Designing a minibinder against a YopX domain protein

The target is a YopX protein domain-containing protein from Bacillales. Its binding site consists mostly of beta strands, with an exposed strand edge and a hydrophobic patch bordered by acidic residues.

Target sequence: MRTIEFRGRHVETGEWVYGSLLDGDIIVSGPVDVDEEYIGLSEWCSVDPKTIGQYIGLRDKNGKEIYEGDIIKITFDTNFAEKPFYFGKVVYGAESGYPAFDLDPWIDCEMNALGWLKSESDESVVSYEVIGNFYENPDILANQT

Starting minibinder, 74 residues: GDFDLDDPDYPNRVLAPLRYDEDNGNSILTVTFSDGTEIEYTLPLPKGVLMEEDVVAMLLLVIADAIREWQRAQ

Backbone model:
Amino acid sequence: MRTIEFRGRHVETGEWVYGSLLDGDIIVSGPVDVDEEYIGLSEWCSVDPKTIGQYIGLRDKNGKEIYEGDIIKITFDTNFAEKPFYFGKVVYGAESGYPAFDLDPWIDCEMNALGWLKSESDESVVSYEVIGNFYENPDILANQT
Amino acid sequence: GDFDLDDPDYPNRVLAPLRYDEDNGNSILTVTFSDGTEIEYTLPLPKGVLMEEDVVAMLLLVIADAIREWQRAQ
């Protein structure tokens, strides 16, 4: 079973909270204590639902987990690619009509873009890394060339 | 176990005991917050089900409802 993990921004502080998503706007971080008599939540946090993103099951070149809403930079080998870099936002593909995580703006590859990165089948890809996210860095894509 | 609702390392804790009400054949979940507030739910659950994962998952959604209610009262 794949690890399912979410993040969201704390409604009061704006800091990222990571853990299990509960009913669309609460993230439980830390252990859930269950015995015959009770359930105990070690820590819960209300988060802004608009900022909730799921871990996509992929880590960048630095080992950082990639989440929905992250902005990634893909570095290409210029012997194989027209451009040295691509910059894109991690999205869930409902806008494209494909129910999987994907990249926006569109990138021309043989499969859904994140499946393509996971496959490691394209030798033109040197690396990919998280450089920010759309909530903290809303202009990050506009500032790239 | 030994869950401490007032642990200063964890200011946002919830303790939710589940007890069976023999008179009505229902279970009572009491969602208790660090400030002493209690919110009760009557649930159509038989005795002794708290160790089942599906039951725990459902109760966590009830606890989320309680958390929202508690927050609105703050």

The structures and binding outcomes described here all come from computational prediction, and none has been measured.

In the starting design, the binder's first strand pairs with the target's strand edge: binder V14, A16 and L18 form backbone hydrogen bonds with target L41, I39 and E37. The binder's helix lays L59, L60, I63, A64 and I67 across the patch formed by target L22, I26, I39, L41 and W44. Each trial makes substitutions in the current lead, the best design so far, and is judged against it.

1. The first trial combines Y10F, A16P and I67A. Binder Y10, in a loop, rests against target E43, A16 pairs with the backbone of target I39, and I67 in the helix contacts target I26 and W44. Predicted binding is greatly reduced, and the variant has no reliable bound pose. Proline lacks an amide hydrogen and probably disrupts strand pairing, while alanine would cover less of the patch than isoleucine. The trial cannot separate these effects.

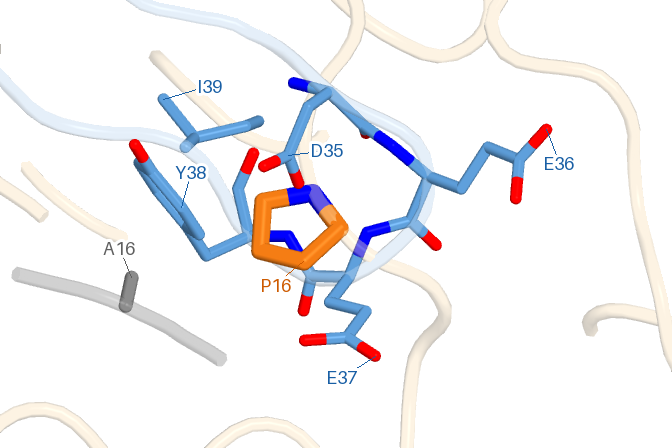
A16P overlaid on the earlier pose beside target D35 to I39, with the old side chain gray, the new one orange and target residues blue. Here and below, any dashes link polar atoms that lie close in one sampled model; a bond that most other predictions lack is treated as absent in the text.

2. Next come A16F and L50K. A16 meets target I39 through its backbone, and the loop residue L50 lies against target E36, E37, Y38 and I39. Computed binding goes down. F16 keeps the backbone bond and adds packing on target I39 and L41, but K50 makes no lasting contact, and binder N12 loses its hold on target W44. The bulky ring may shift the paired strand, although lysine could also be responsible.

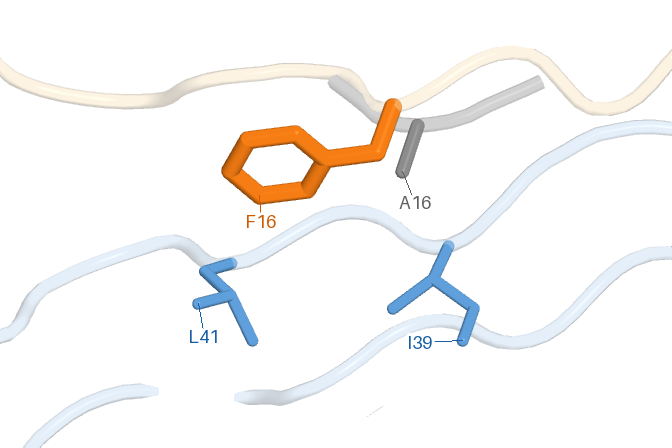
A16F with target I39 and L41.

3. This trial makes P8E, P17R and Q71K. P8, in a loop, has no stable target contact, and P17 in the first strand only grazes target E37 and Y38. Q71 in the helix touches target W44 and hydrogen bonds to target S46. Predicted binding is essentially unchanged. E8 and R17 remain peripheral, while K71 keeps the packing without the hydrogen bond, which suggests that this bond is dispensable.

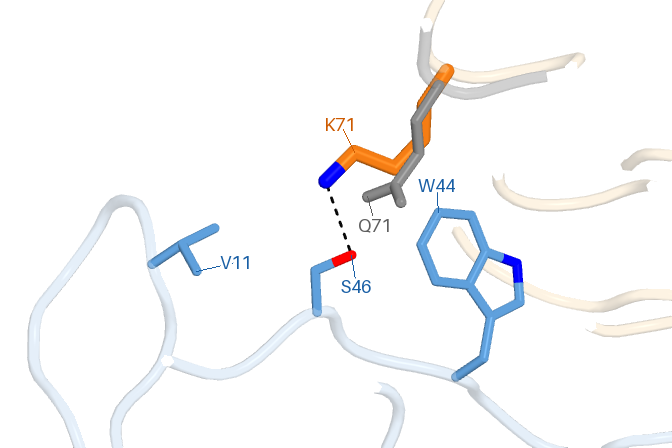
Q71K with target V11, W44 and S46.

4. G1R is paired with R19E. The backbone of G1 hydrogen bonds to target D35 and Y38, whereas R19 in the first strand has no regular partner on the target. Computed binding holds steady. R1 lies against target Y38 in place of those bonds, and E19 stays unengaged. One modest contact at the chain's end may simply have replaced another.

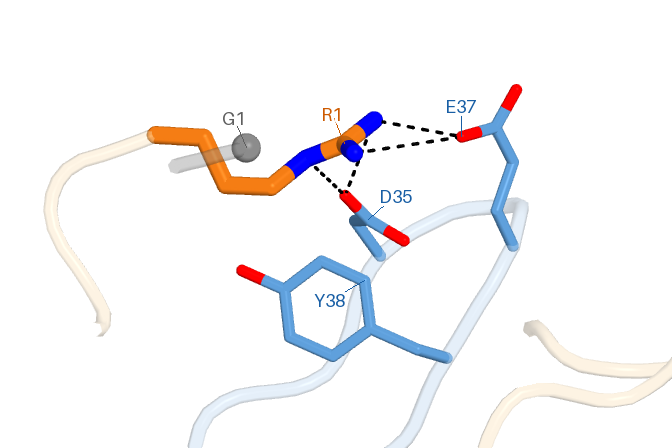
G1R with target D35, E37 and Y38.

5. F3A, I63E and R68Q are tried together. The loop residue F3 covers target Y38, G40, L41 and S42. In the helix, I63 contacts target I39 and L41, and R68 forms salt bridges with target D23 and D25. Computed binding goes down sharply, leaving no trustworthy pose to inspect. Any of the three could contribute, since they remove an aromatic ring, put a charge against hydrophobic side chains and take away a partner for the acidic rim.

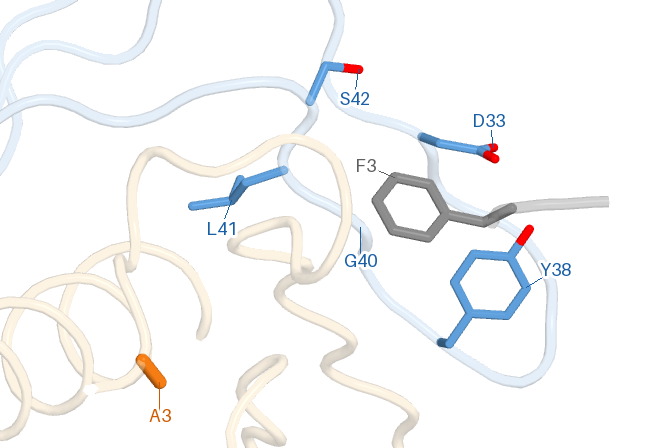
F3A overlaid on the earlier pose, with target D33, Y38, G40, L41 and S42.

6. The substitutions here are S34T and W70Y. S34 sits in a loop without lasting target contact, and W70 in the helix leans on target W44. Predicted binding is improved, and both are carried forward in the current lead. Y70 still meets target W44, T34 stays off the interface, and the backbone of binder N12 gains a hydrogen bond to target E43. The smaller ring may settle more easily beside the target's tryptophan, but neither substitution is tested alone.

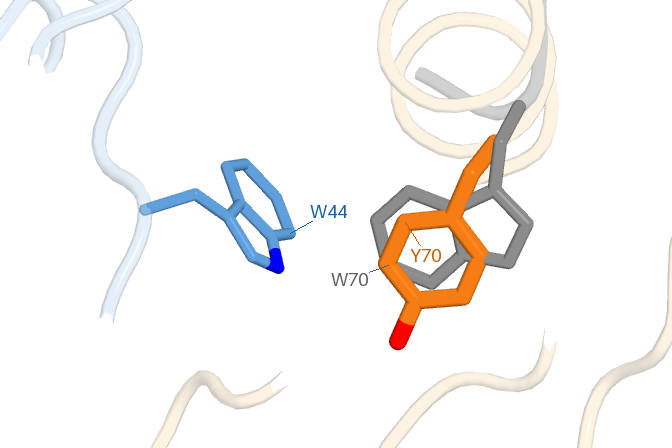
W70Y with target W44.

7. D2E and N26T alter a loop residue that brushes target Y38 and a second-strand residue with no persistent target contact. Predicted binding stays about the same. E2 and T26 behave like their predecessors, as might be expected of mild changes at the margins. Binder F3 loses a backbone hydrogen bond to target Y38 at no evident cost.

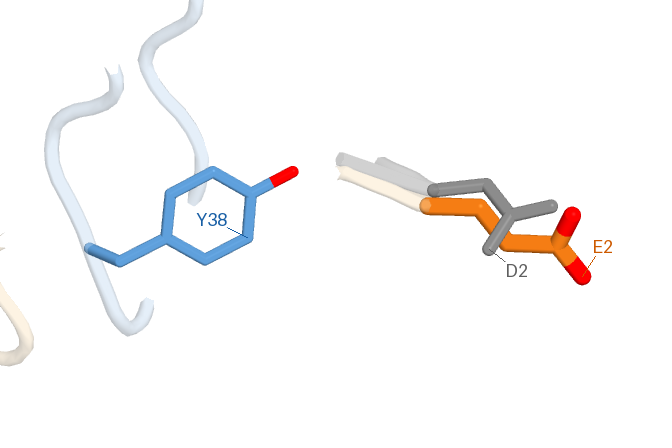
D2E with target Y38.

8. This trial introduces L15A, F33Y and Y70Q. L15 in the first strand sits against target Y38, while F33 in the second strand and Y70 in the helix both contact target W44. Predicted binding is reduced by a wide margin. A15 only skims target I39 and G40, Y33 has no stable contact, and Q70 scarcely reaches target W44. Lost packing around both target aromatics is the likely cause, though each substitution's share is unknown.

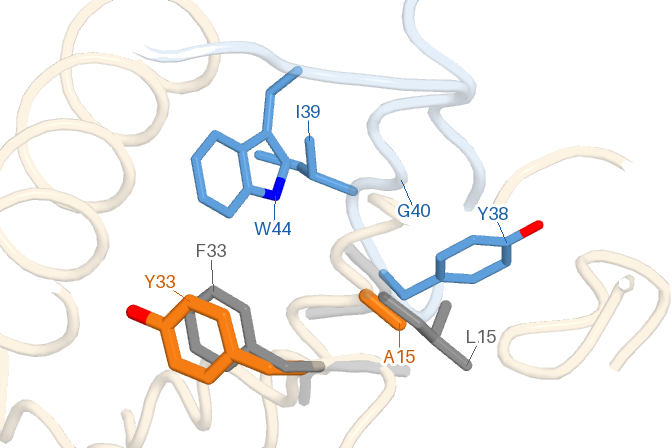
L15A and F33Y with target Y38, I39, G40 and W44.

9. Two loop positions change with D2N and Y10R. In the current lead, D2 lightly touches target Y38 and Y10 rests on target S42. Computed binding shows little change. N2 remains marginal, while R10 contacts target P31 and S42 and forms a salt bridge with target E43. An exposed salt bridge often yields little because water competes for both charges, and binder F3 and R13 also lose contacts with target S42, possibly offsetting any gain.

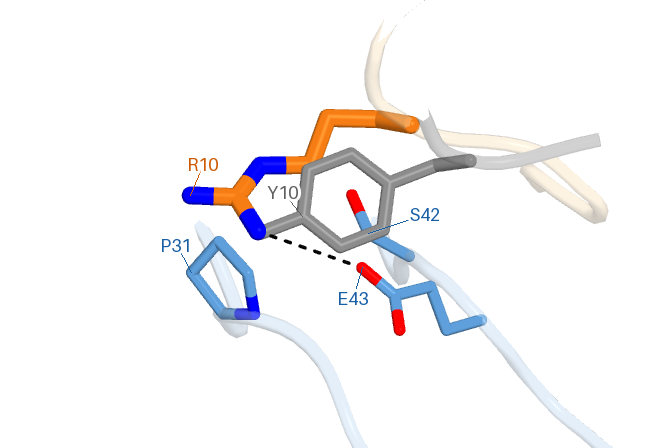
Y10R with target P31, S42 and E43.

10. F3Y, Y10I and L50M all lie in loops. F3 spans target D33, Y38, G40, L41 and S42, Y10 touches target S42, and L50 lies along target E36 to I39. The trial leaves predicted binding effectively unchanged. Y3 retains much of the packing and hydrogen bonds to the backbone of target L41, I10 contacts target S42 and E43, and M50 disengages. Either ring appears to serve at position 3, and the contacts of L50 seem expendable.

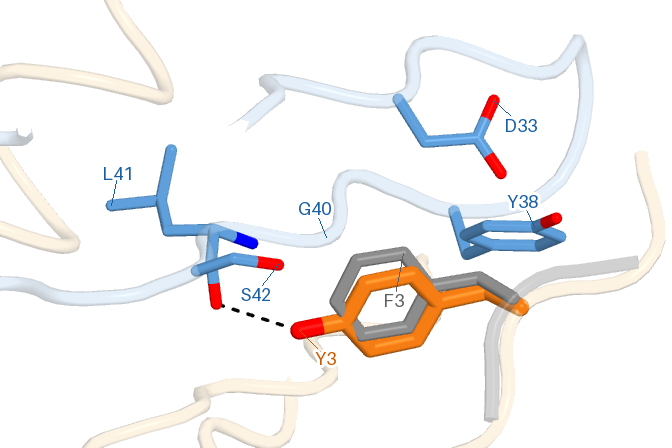
F3Y with target D33, Y38, G40, L41 and S42.

11. The helix receives L60M and Q71Y. L60 makes only glancing contact with target L22, V32, I39 and L41, and Q71 engages target W44 and S46. Computed binding is about level. M60 packs against target L22 and L41, while Y71 turns toward target V11 and E12, hydrogen bonding to the latter. The new contacts may roughly balance those given up.

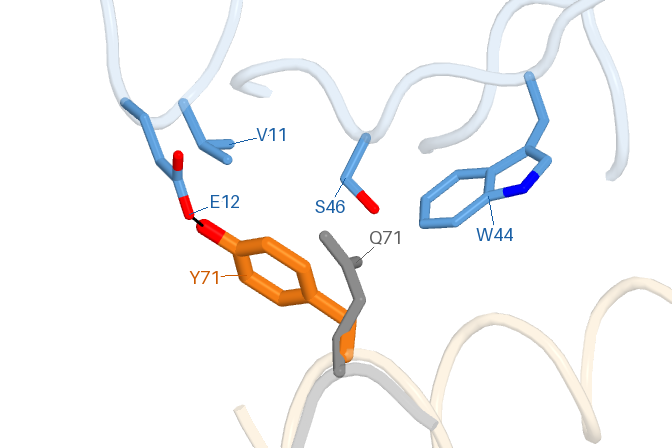
Q71Y with target V11, E12, W44 and S46.

12. D2E returns, now with L50E. D2 grazes target Y38, and L50 covers target E36 to I39. There is no clear change in predicted binding. E2 makes a backbone hydrogen bond to target Y38, and E50 has no settled contact with this acidic stretch. Neighboring binder M51 picks up target V34 and I39, which may compensate for the leucine.

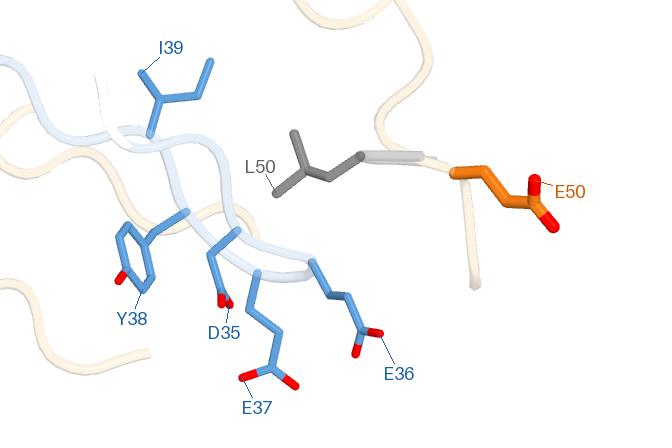
L50E with target D35, E36, E37, Y38 and I39.

13. I63L and A64E change adjacent helix residues. I63 contacts target I39, and A64 sits against target L22 and D23. Predicted binding is reduced. L63 reaches target I39 and L41, E64 keeps only target L22, and binder V14 loses contact with target W44. A larger, negatively charged side chain probably fits poorly beside the target's leucine and aspartate, although the altered branching at position 63 may also matter.

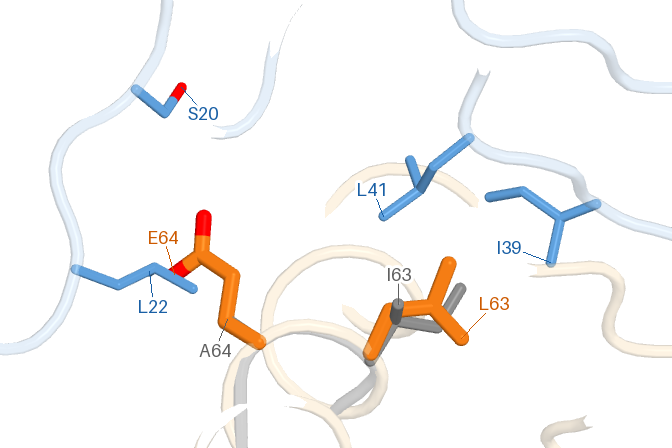
A64E and I63L with target S20, L22, I39 and L41, the earlier binder overlaid on the new pose.

14. This trial joins R13K, L50Y and A64G. R13 in the first strand packs against target S42 and hydrogen bonds to its side chain and backbone. L50 lies on target E36 to I39, and A64 on target L22 and D23. Computed binding goes down. K13 keeps the packing but neither bond, Y50 finds no steady partner, and G64 hardly reaches target L22. Since losing the contacts of L50 is tolerated in other trials, the likelier causes are the missing arginine bonds and the glycine, which removes a methyl group and tends to destabilize helices.

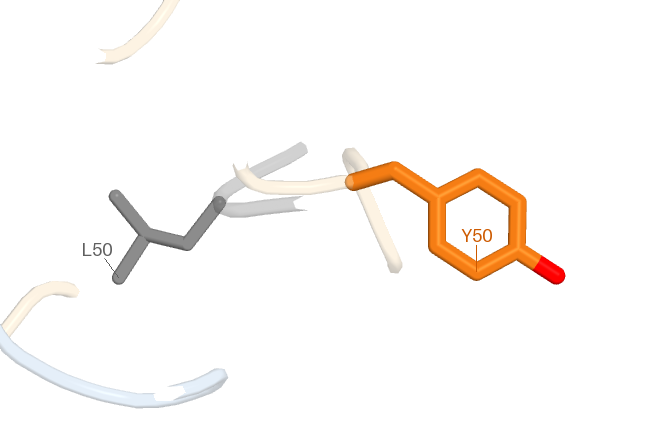
L50Y with the earlier binder overlaid on the new pose and no target residue near enough to draw.

15. I63F and A64W replace the helix residues that face target I39 and target L22 and D23, respectively. Predicted binding is strongly reduced. F63 adds contact with target L41 and W64 with target I26, so the local contacts alone do not explain the drop. Two large rings may crowd the space between helix and target. All three replacements of A64 accompany a decline, consistent with a preference for alanine, though none is isolated.

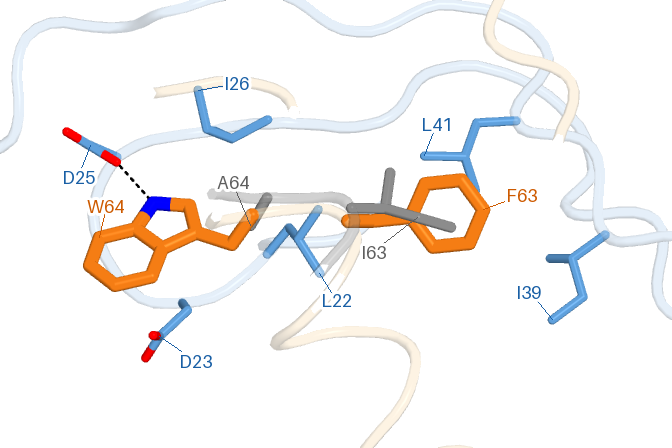
A64W and I63F with target L22, D23, D25, I26, I39 and L41.

16. L18I is combined with L50F. L18 pairs with the backbone of target E37, and L50 rests along target E36 to I39. Computed binding barely moves. I18 keeps the backbone bond and adds packing on target E37, F50 just brushes target E36, and binder M51 gains target V34. Isoleucine suits strands, which probably helps preserve the pairing.

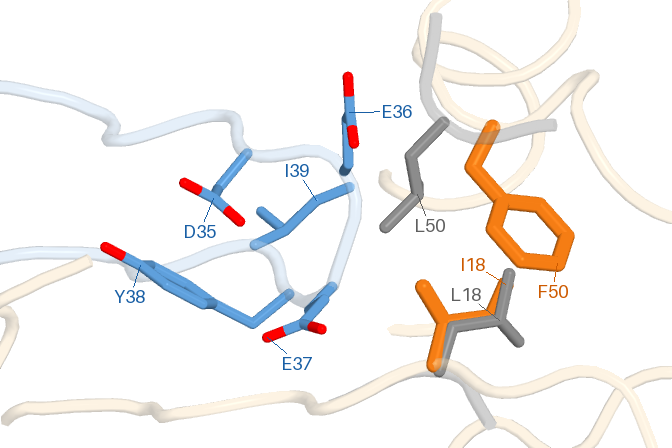
L50F and L18I with target D35, E36, E37, Y38 and I39.

17. D6N, E52D and Q71E are made together. The loop residues D6 and E52 have no lasting target contact, while Q71 touches target W44 and hydrogen bonds to target S46. Computed binding goes up, and this variant becomes the current lead. E71 keeps both contacts, and N6 and D52 remain off the interface, so their own contacts do not explain the gain. Elsewhere, binder Y10 adds target P31 and E43, and binder N12 pairs with the backbone of target E43, while some contacts with target S42 and W44 are lost. The binder's first loop may be seated better, but no single substitution can be credited.

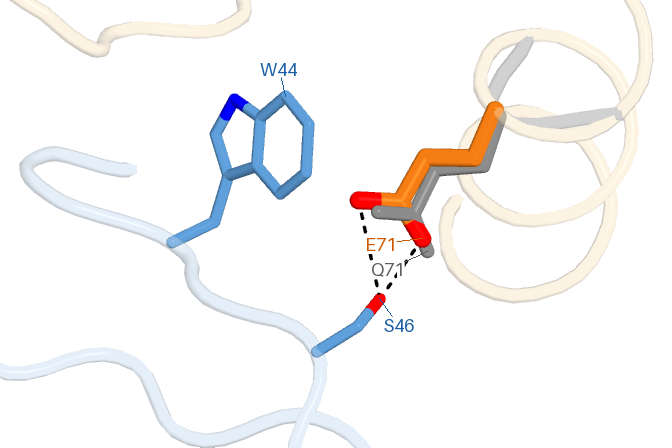
Q71E with target W44 and S46.

The best design overall comes from trial 17 and carries D6N, S34T, E52D, W70Y and Q71E. Its predicted binding is greatly improved over the start, and its interface is modelled with confidence.

Final sequence: GDFDLNDPDYPNRVLAPLRYDEDNGNSILTVTFTDGTEIEYTLPLPKGVLMDEDVVAMLLLVIADAIREYERAQ

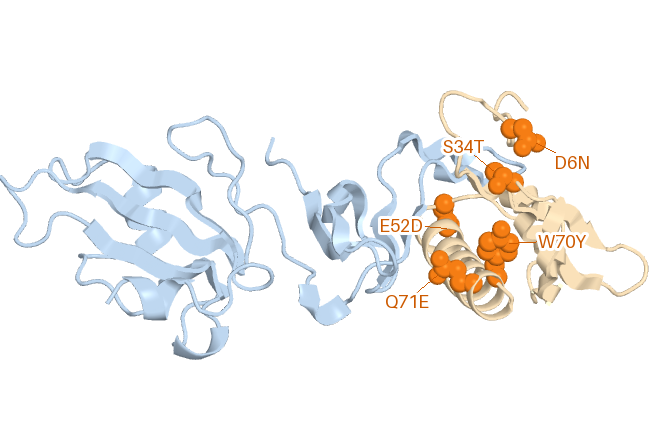
The final complex, with the target pale blue, the binder pale orange and side chains that differ from the start as orange spheres.

The predictions favor a binder that pairs with the target's strand edge and covers the hydrophobic patch beside it. Because substitutions come in groups, the preference at each position is an inference. Binder positions 14, 16 and 18 need backbones able to bond with target L41, I39 and E37, with alanine favored over proline or phenylalanine at 16. Binder N12 extends this pairing to target E43 and W44, and arginine at 13 supplies a hydrogen bond to target S42. An aromatic ring at 3 and leucine at 15 suit target Y38, while binder F33, I67 and Y70 surround target W44.

Along the helix, the predictions favor isoleucine at 63, alanine at 64 and arginine at 68 facing target D23 and D25. They disfavor charge or large rings at 63 and 64, and the removal of packing around target Y38 and W44. Binder positions 1, 2, 10, 50 and 71 accept varied side chains, and a new contact there does not by itself improve predicted binding.